Reshaping a nanobody against a Mycolicibacterium DUF4440 protein

The starting design was a 125-residue nanobody that sat across a helix and the neighbouring strands and loops of its target, a DUF4440 domain-containing protein from Mycolicibacterium. All structures and effects on binding described here were computed, not measured.

Target: MADELFDVLIALEHRGWQSLCDGTGGDFCRDVLAEDVLLELGDGVIMDRVALTQTLGATQARMPPWTGYQIAGAHLLSVGAKAAAVEYIGTGYPGGGDPAFVATVCSVYRRTGRDWKLVLCRHTG

Starting nanobody: QVQLVESGGGVVQPGRSLRLSCAASGSSNPLVNVGWYRQAPGKQRELVASIIILFGITNYADSVKGRFTISRDNSKNTMYLQMNSLKPEDTAVYYCYADRVPGDDEDSTDVDDYWGQGTQVTVSS

Here is the predicted structure of the unmutated complex.
Amino acid sequence: MADELFDVLIALEHRGWQSLCDGTGGDFCRDVLAEDVLLELGDGVIMDRVALTQTLGATQARMPPWTGYQIAGAHLLSVGAKAAAVEYIGTGYPGGGDPAFVATVCSVYRRTGRDWKLVLCRHTG
Amino acid sequence: QVQLVESGGGVVQPGRSLRLSCAASGSSNPLVNVGWYRQAPGKQRELVASIIILFGITNYADSVKGRFTISRDNSKNTMYLQMNSLKPEDTAVYYCYADRVPGDDEDSTDVDDYWGQGTQVTVSS
Repeated sequence: MADELFDVLIALEHRGWQSLCDGTGGDFCRDVLAEDVLLELGDGVIMDRVALTQTLGATQARMPPWTGYQIAGAHLLSVGAKAAAVEYIGTGYPGGGDPAFVATVCSVYRRTGRDWKLVLCRHTG
Repeated sequence: QVQLVESGGGVVQPGRSLRLSCAASGSSNPLVNVGWYRQAPGKQRELVASIIILFGITNYADSVKGRFTISRDNSKNTMYLQMNSLKPEDTAVYYCYADRVPGDDEDSTDVDDYWGQGTQVTVSS
């Protein structure tokens, strides 16, 4: 049960990273972000659903696709009946010769009906 | 309602440096993409440098790579453009730009971008 939950959540994380590579960020945000999602950056900037959707969707669509990514050291942090988190080190490779993006990621998901939605994400570097 | 105010323009000799600042105020919504454009007399406005805030990815026009550096200081809600090794062809009005995009389809319009009033940079002997 916990191993199956981990597989479901890490697959959503893979989908998010893959969307930077294949231009499906708008679909990812529509399907996976909770209405009340927040992402906190290491410098204290907080991004909401609107900012995340724009960044991963329209802004990224105007940029070179990422050429790849890696998820390392992923593990399930906490489990409740309708809440769970995964933590890992993410590395992404933007197109156009930009330096790799590296962050420690903690993603908290809430189950809504049959779906798991991202409600909180923290990037630390 | 984001208000952007540029400062730091002026007249300098070729080979010298200037640092432009752009202070943002008036909005609690997170910005997604911030940057600098410039417009020389008789030419179209062109991108100089930008930052995608979520990833810290910077983009530079080829004509300024290696000479200009964009940065931001979230604690002061301020963006900077460090311009080194200035050339006469850098003479232009420089505009700061922020994209407070309404993230999903019902709010997506190109006119949701915010622009400053511009600051003149003149490079001449």

Numbering runs sequentially along each chain, with no antibody scheme. In the binder's CDR2, F55 lay among target L20, T55, L56, W66 and F101, flanked by its own I52, L54 and I57. Binder P30 and V32 in CDR1 and V101 in CDR3 leaned on the helix. Salt bridges joined binder R72 to target D43 and binder D99 to target R62. Each trial altered the best design so far, called the parent.

Trial 1 applied L54N and I57N, and predicted binding fell sharply. Binder L54 had rested against target L39, M47 and T55, and binder I57 against target W66 and P94. The variant could not be placed reliably, plausibly because polar amides suit these largely greasy surfaces poorly.

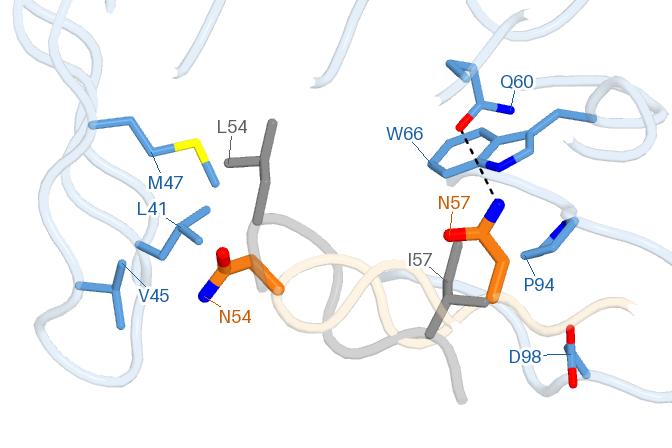
L54N and I57N near target M47, W66 and P94, with old side chains in gray, new ones in orange and target residues in blue. Here and below, any dashes link polar atoms that lie close in one sampled model; some don't hold up in repeat predictions, and the text doesn't count them.

In trial 2, the N33D variant was impaired in predicted binding. Binder N33, in CDR1, had no steady partner, and the aspartate only grazed target R62. A charge brought to an interface without a firm pairing may cost more in lost water than it returns.

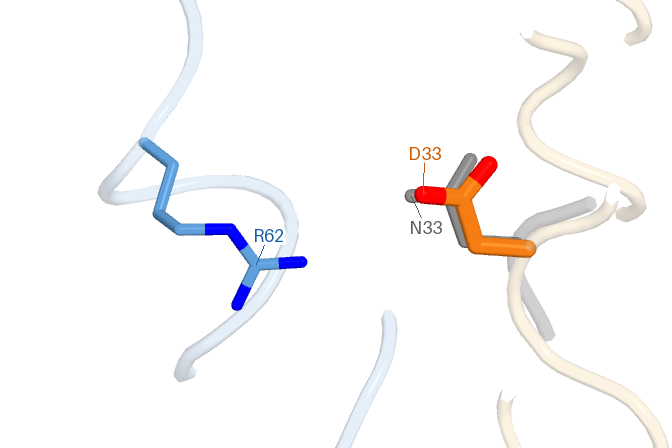
N33D beside target R62.

Trial 3 combined V32M, I53Y and P102V, and the modelled hold was looser. Binder V32 had touched target A51, Q54 and T55, whereas methionine found no lasting contact. The tyrosine settled on target V45, and the new valine just reached target Q54. The nanobody shifted, gaining backbone hydrogen bonds to target Q54 but losing contacts with D48, T59 and L39. No single change could be blamed.

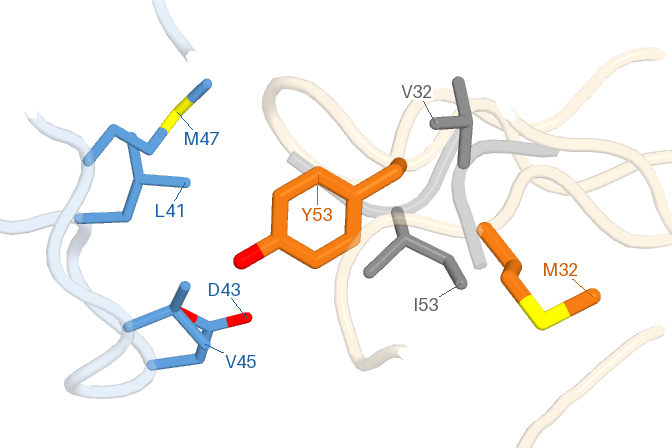
V32M and I53Y near target L41, D43, V45 and M47, with the old binder laid onto the new pose.

Trial 4 set T58K, G103T and D107F against the parent, and the predicted advantage went to the variant. In CDR3, D107 had lacked a partner, but phenylalanine lay against target R30 and T53, whose side-chain carbons can support a ring. Binder T103 now brushed target Q54, and binder position 58 traded a faint contact with target D98 for one with P99.

The pose shifted too, moving binder V32 from target A51 and Q54 to A58. The new aromatic contact was an attractive explanation, though the changes were not tested separately. All three were carried forward.

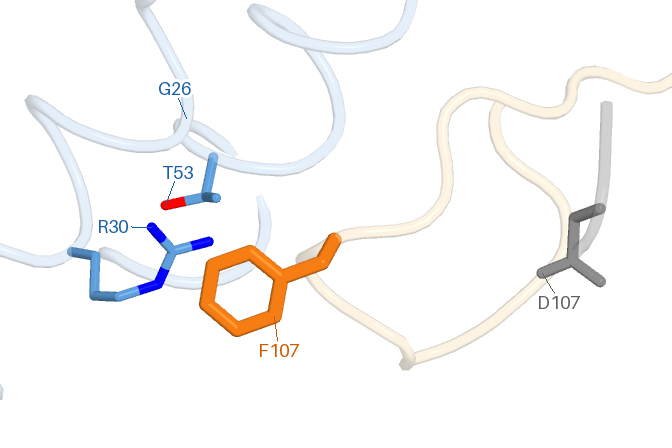
D107F near target G26, R30 and T53, with the old binder laid onto the new pose.

With F55L, D99W and V101Y in trial 5, the nanobody was predicted to associate far less readily than its parent. Binder F55 had nestled among target L20, T59, M63, W66 and F101, and binder V101 against target Q54, while binder D99 no longer had a steady partner. No trustworthy pose emerged. Shrinking one side chain and enlarging the others could have left both a gap and crowding.

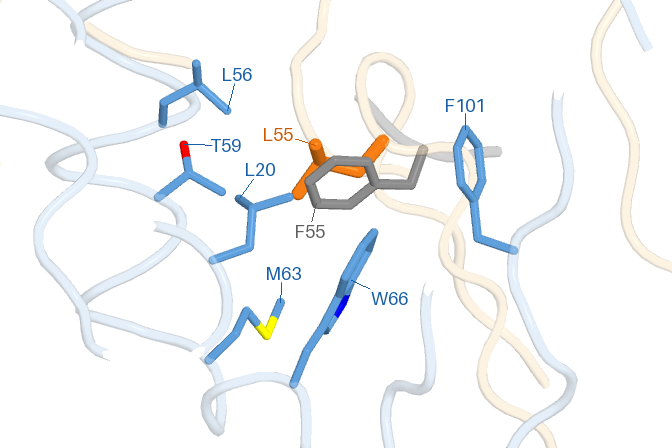
F55L among target L20, M63, W66 and F101.

When S108D was applied in trial 6, predicted binding went down. The CDR3 serine's light touch on target Q54 disappeared, as did the contact between binder N74 and target V45. The added charge found no partner, but these small differences did not clearly explain the loss.

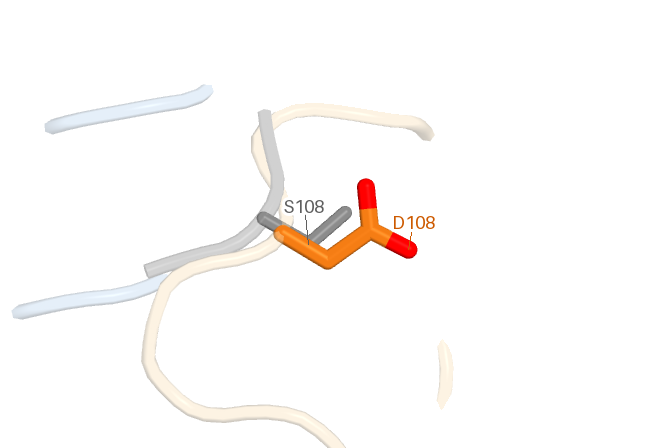
S108D, with no target residue close enough to be drawn.

In trial 7, the variant with N33D and D99N showed improved predicted binding. Binder position 33 went from skimming target R62 to forming a salt bridge with it, and the previously unengaged position 99 now lightly touched the same arginine. N33D alone had hurt the starting design, so the shifted pose, the removal of a nearby negative charge, or both may have made it useful. This variant became the parent.

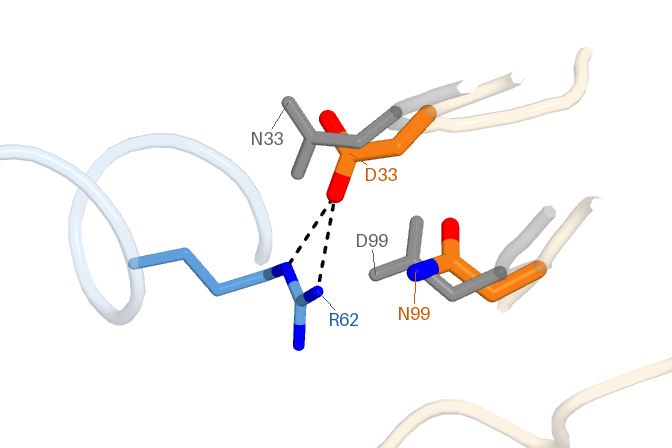
N33D and D99N around target R62.

The change in trial 8 was F107L, and the computed hold loosened. The binder's ring had lain against target R30 and T53, and leucine kept neither contact. Being hydrophobic was apparently not enough here without the reach or flat face of phenylalanine.

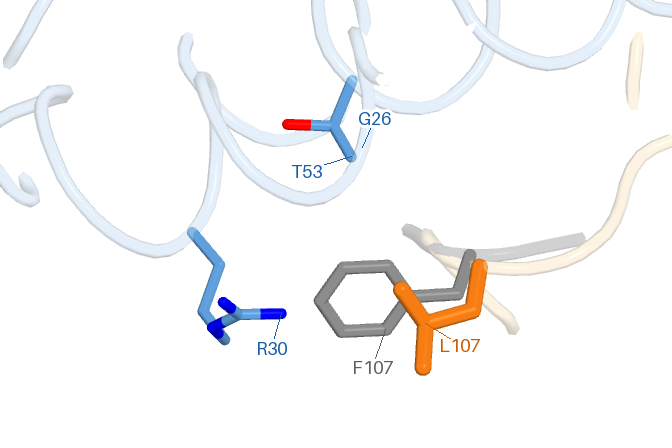
F107L near target G26, R30 and T53.

Trial 9 compared N29R with the parent, and the prediction favored the variant. In CDR1, asparagine had made no stable contact, and arginine only just reached target Q54. Its positive charge might suit a target that is acidic overall, but the contacts alone did not explain the gain. N29R was kept.

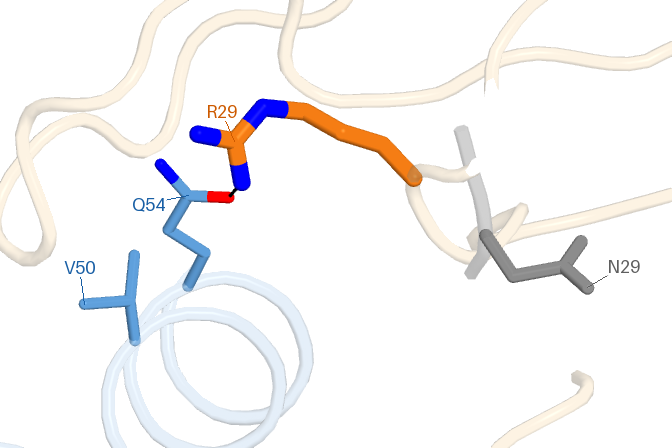
N29R near target V50 and Q54.

Carrying T109V and D113E, the trial 10 variant was expected to associate less readily than the parent. Binder T109 had sat against target G57 and A58 and made a backbone hydrogen bond to R62. Valine touched target G57 and A61 and lacked that bond. Binder position 113 made no steady contact with either side chain, and binder P30 slipped off target M47. The pair left the cause unresolved.

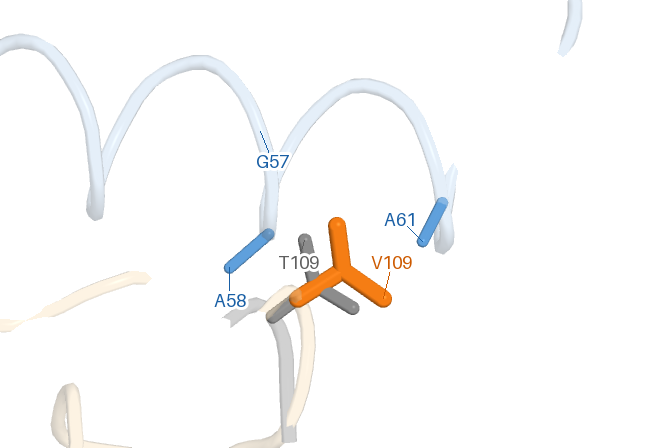
T109V beside target G57, A58 and A61.

When L31V, R100I and P102S were applied in trial 11, predicted binding stayed about flat. Binder position 31 still grazed target T55, and binder positions 100 and 102 remained unengaged. New hydrogen bonds from binder N74 and N99 to target D43 and R62, respectively, may have offset contacts lost at target M47 and A58. The parent stayed.

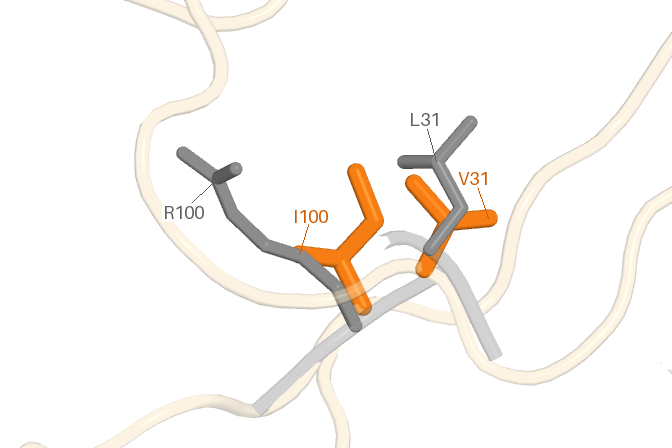
L31V and R100I, with no target residue close enough to be drawn.

In trial 12, L31V alone left predicted binding severely impaired. Its own faint contact with target T55 persisted, but binder P30, L54 and E106 lost their contacts with target M47, T55 and V50, respectively. Leucine may have supported the loops from within. If so, the accompanying changes in trial 11 compensated in a way the contacts did not make clear.

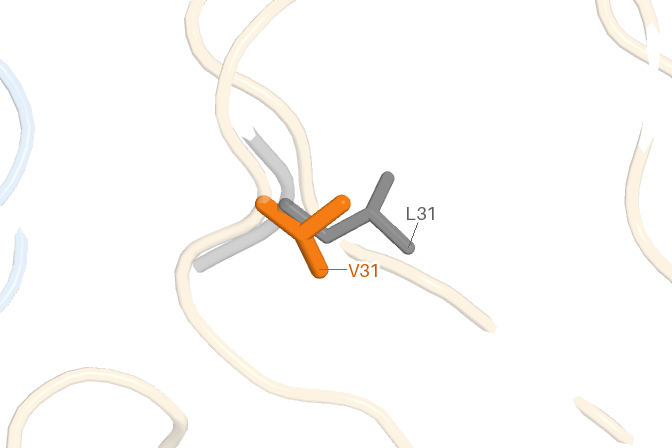
L31V, with no target residue near enough to appear.

Trial 13 introduced V32W, and the modelled hold was much looser. Binder V32 had touched target A58, while tryptophan spread over T55, A58, T59 and R62. Meanwhile binder F55 lost target T59, binder F107 lost target R30, and a backbone hydrogen bond to target Q54 moved from binder T103 to P102. The bulky ring probably won its contacts by disturbing the fit elsewhere.

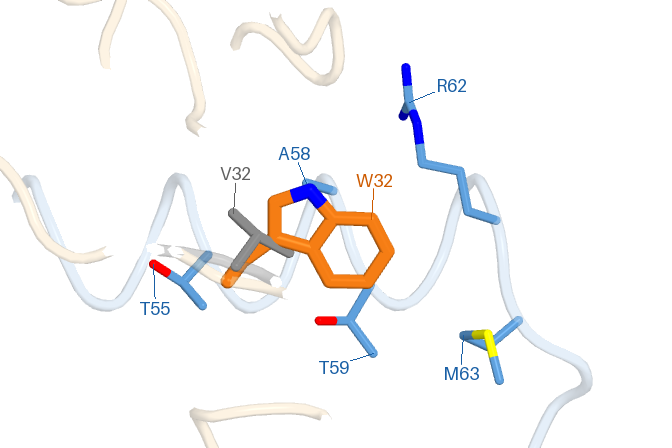
V32W against target T55, A58, T59 and R62.

Trial 14 matched P30V, I53F and F55L against the parent, which held a large predicted advantage. Valine preserved the proline's contacts with target M47 and A51, and binder position 53 went from brushing target L41 to resting on V45. At binder position 55, however, leucine retained only target W66 from the ring's hydrophobic pocket. That loss was the likeliest culprit, though it was not isolated.

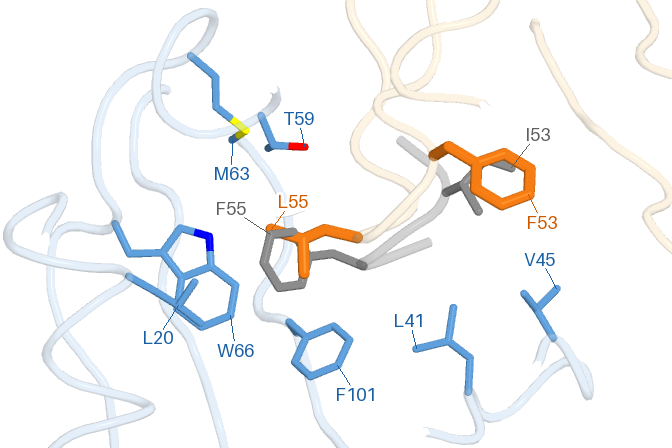
F55L and I53F with target L20, L41, V45, W66 and F101.

With only T109V applied in trial 15, predicted binding stayed roughly level, and the change was not kept. Valine held on to target G57 but gave up A58 and the backbone hydrogen bond to R62, so those seemed dispensable. This cast suspicion on D113E, or the combination, in trial 10.

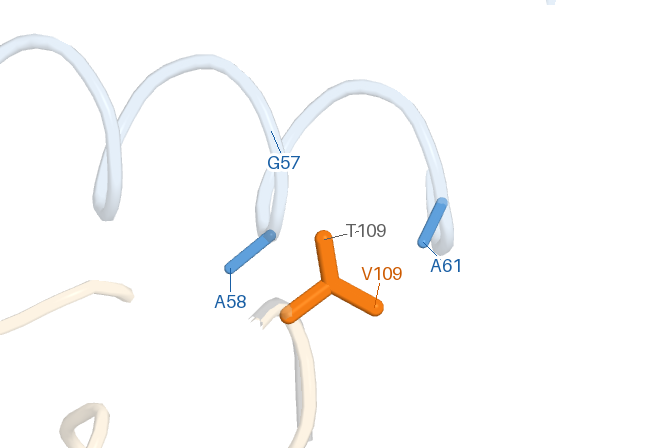
T109V near target G57, A58 and A61.

In trial 16, F55L by itself impaired predicted binding. Leucine reached target M63, W66 and F101 but no longer L20 or T59, and binder I57 came away from target P94 and D98. The smaller side chain seemed to underfill the pocket. The drop was milder than in trials 5 and 14, suggesting that the other changes there had added to the damage.

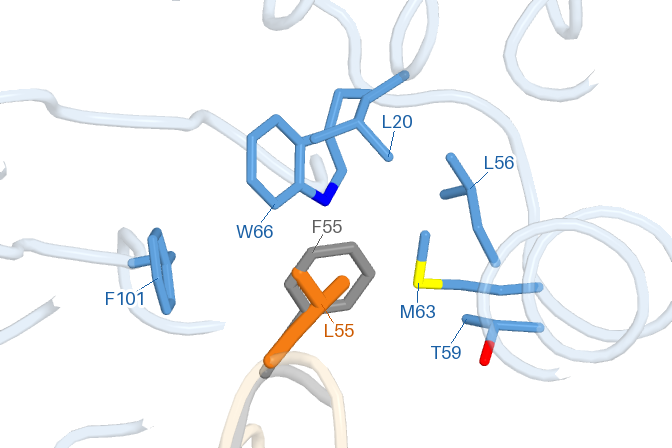
F55L among target L20, T59, M63, W66 and F101.

The V111F variant of trial 17 was predicted to associate far less readily than the parent. The CDR3 valine had leaned on target R62, whereas phenylalanine met A58. Binder F55 lost target T59 and M63, and binder I57 lost target D98. As with V32W, extra bulk against the helix appeared to unsettle CDR2.

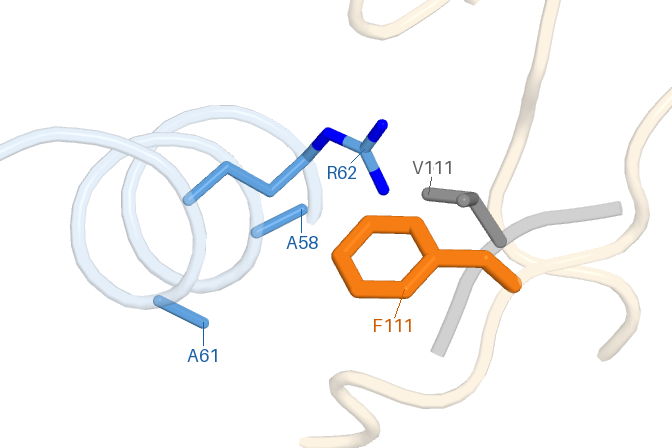
V111F near target A58, A61 and R62.

The best design overall came from trial 9. It carried N29R, N33D, T58K, D99N, G103T and D107F, had a confidently modelled interface, and was predicted to bind far better than the start.

Final nanobody: QVQLVESGGGVVQPGRSLRLSCAASGSSRPLVDVGWYRQAPGKQRELVASIIILFGIKNYADSVKGRFTISRDNSKNTMYLQMNSLKPEDTAVYYCYANRVPTDDEFSTDVDDYWGQGTQVTVSS

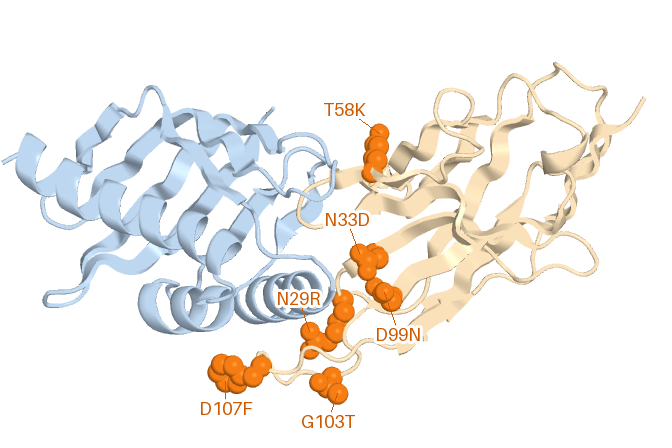
The whole final complex, with the target in pale blue, the binder in pale orange and side chains that differ from the start as orange spheres.

For this target, the predictions favor a hydrophobic CDR2. Binder F55 fills the pocket lined by target L20, M63, W66 and F101, with binder I52, L54 and I57 covering the surface around it. They also favor phenylalanine at binder position 107, against target R30. Leucine fell short at both aromatic sites.

Polar contacts complete the favored interface. Target R62 pairs with binder D33, which helped when accompanied by N99 in the shifted pose. Binder R72 and E106 form salt bridges with target D43 and R49, and CDR3 makes backbone hydrogen bonds to target Q54, though these were not tested individually. Arginine is preferred over asparagine at binder position 29, for unclear reasons.

The predictions favor keeping compact valines at binder positions 32 and 111, where large rings disrupted other contacts. They argue against making binder positions 54 and 57 polar together, adding acidic side chains that have no partner, and shortening binder L31 on its own. A new contact is best judged alongside whatever it displaces elsewhere.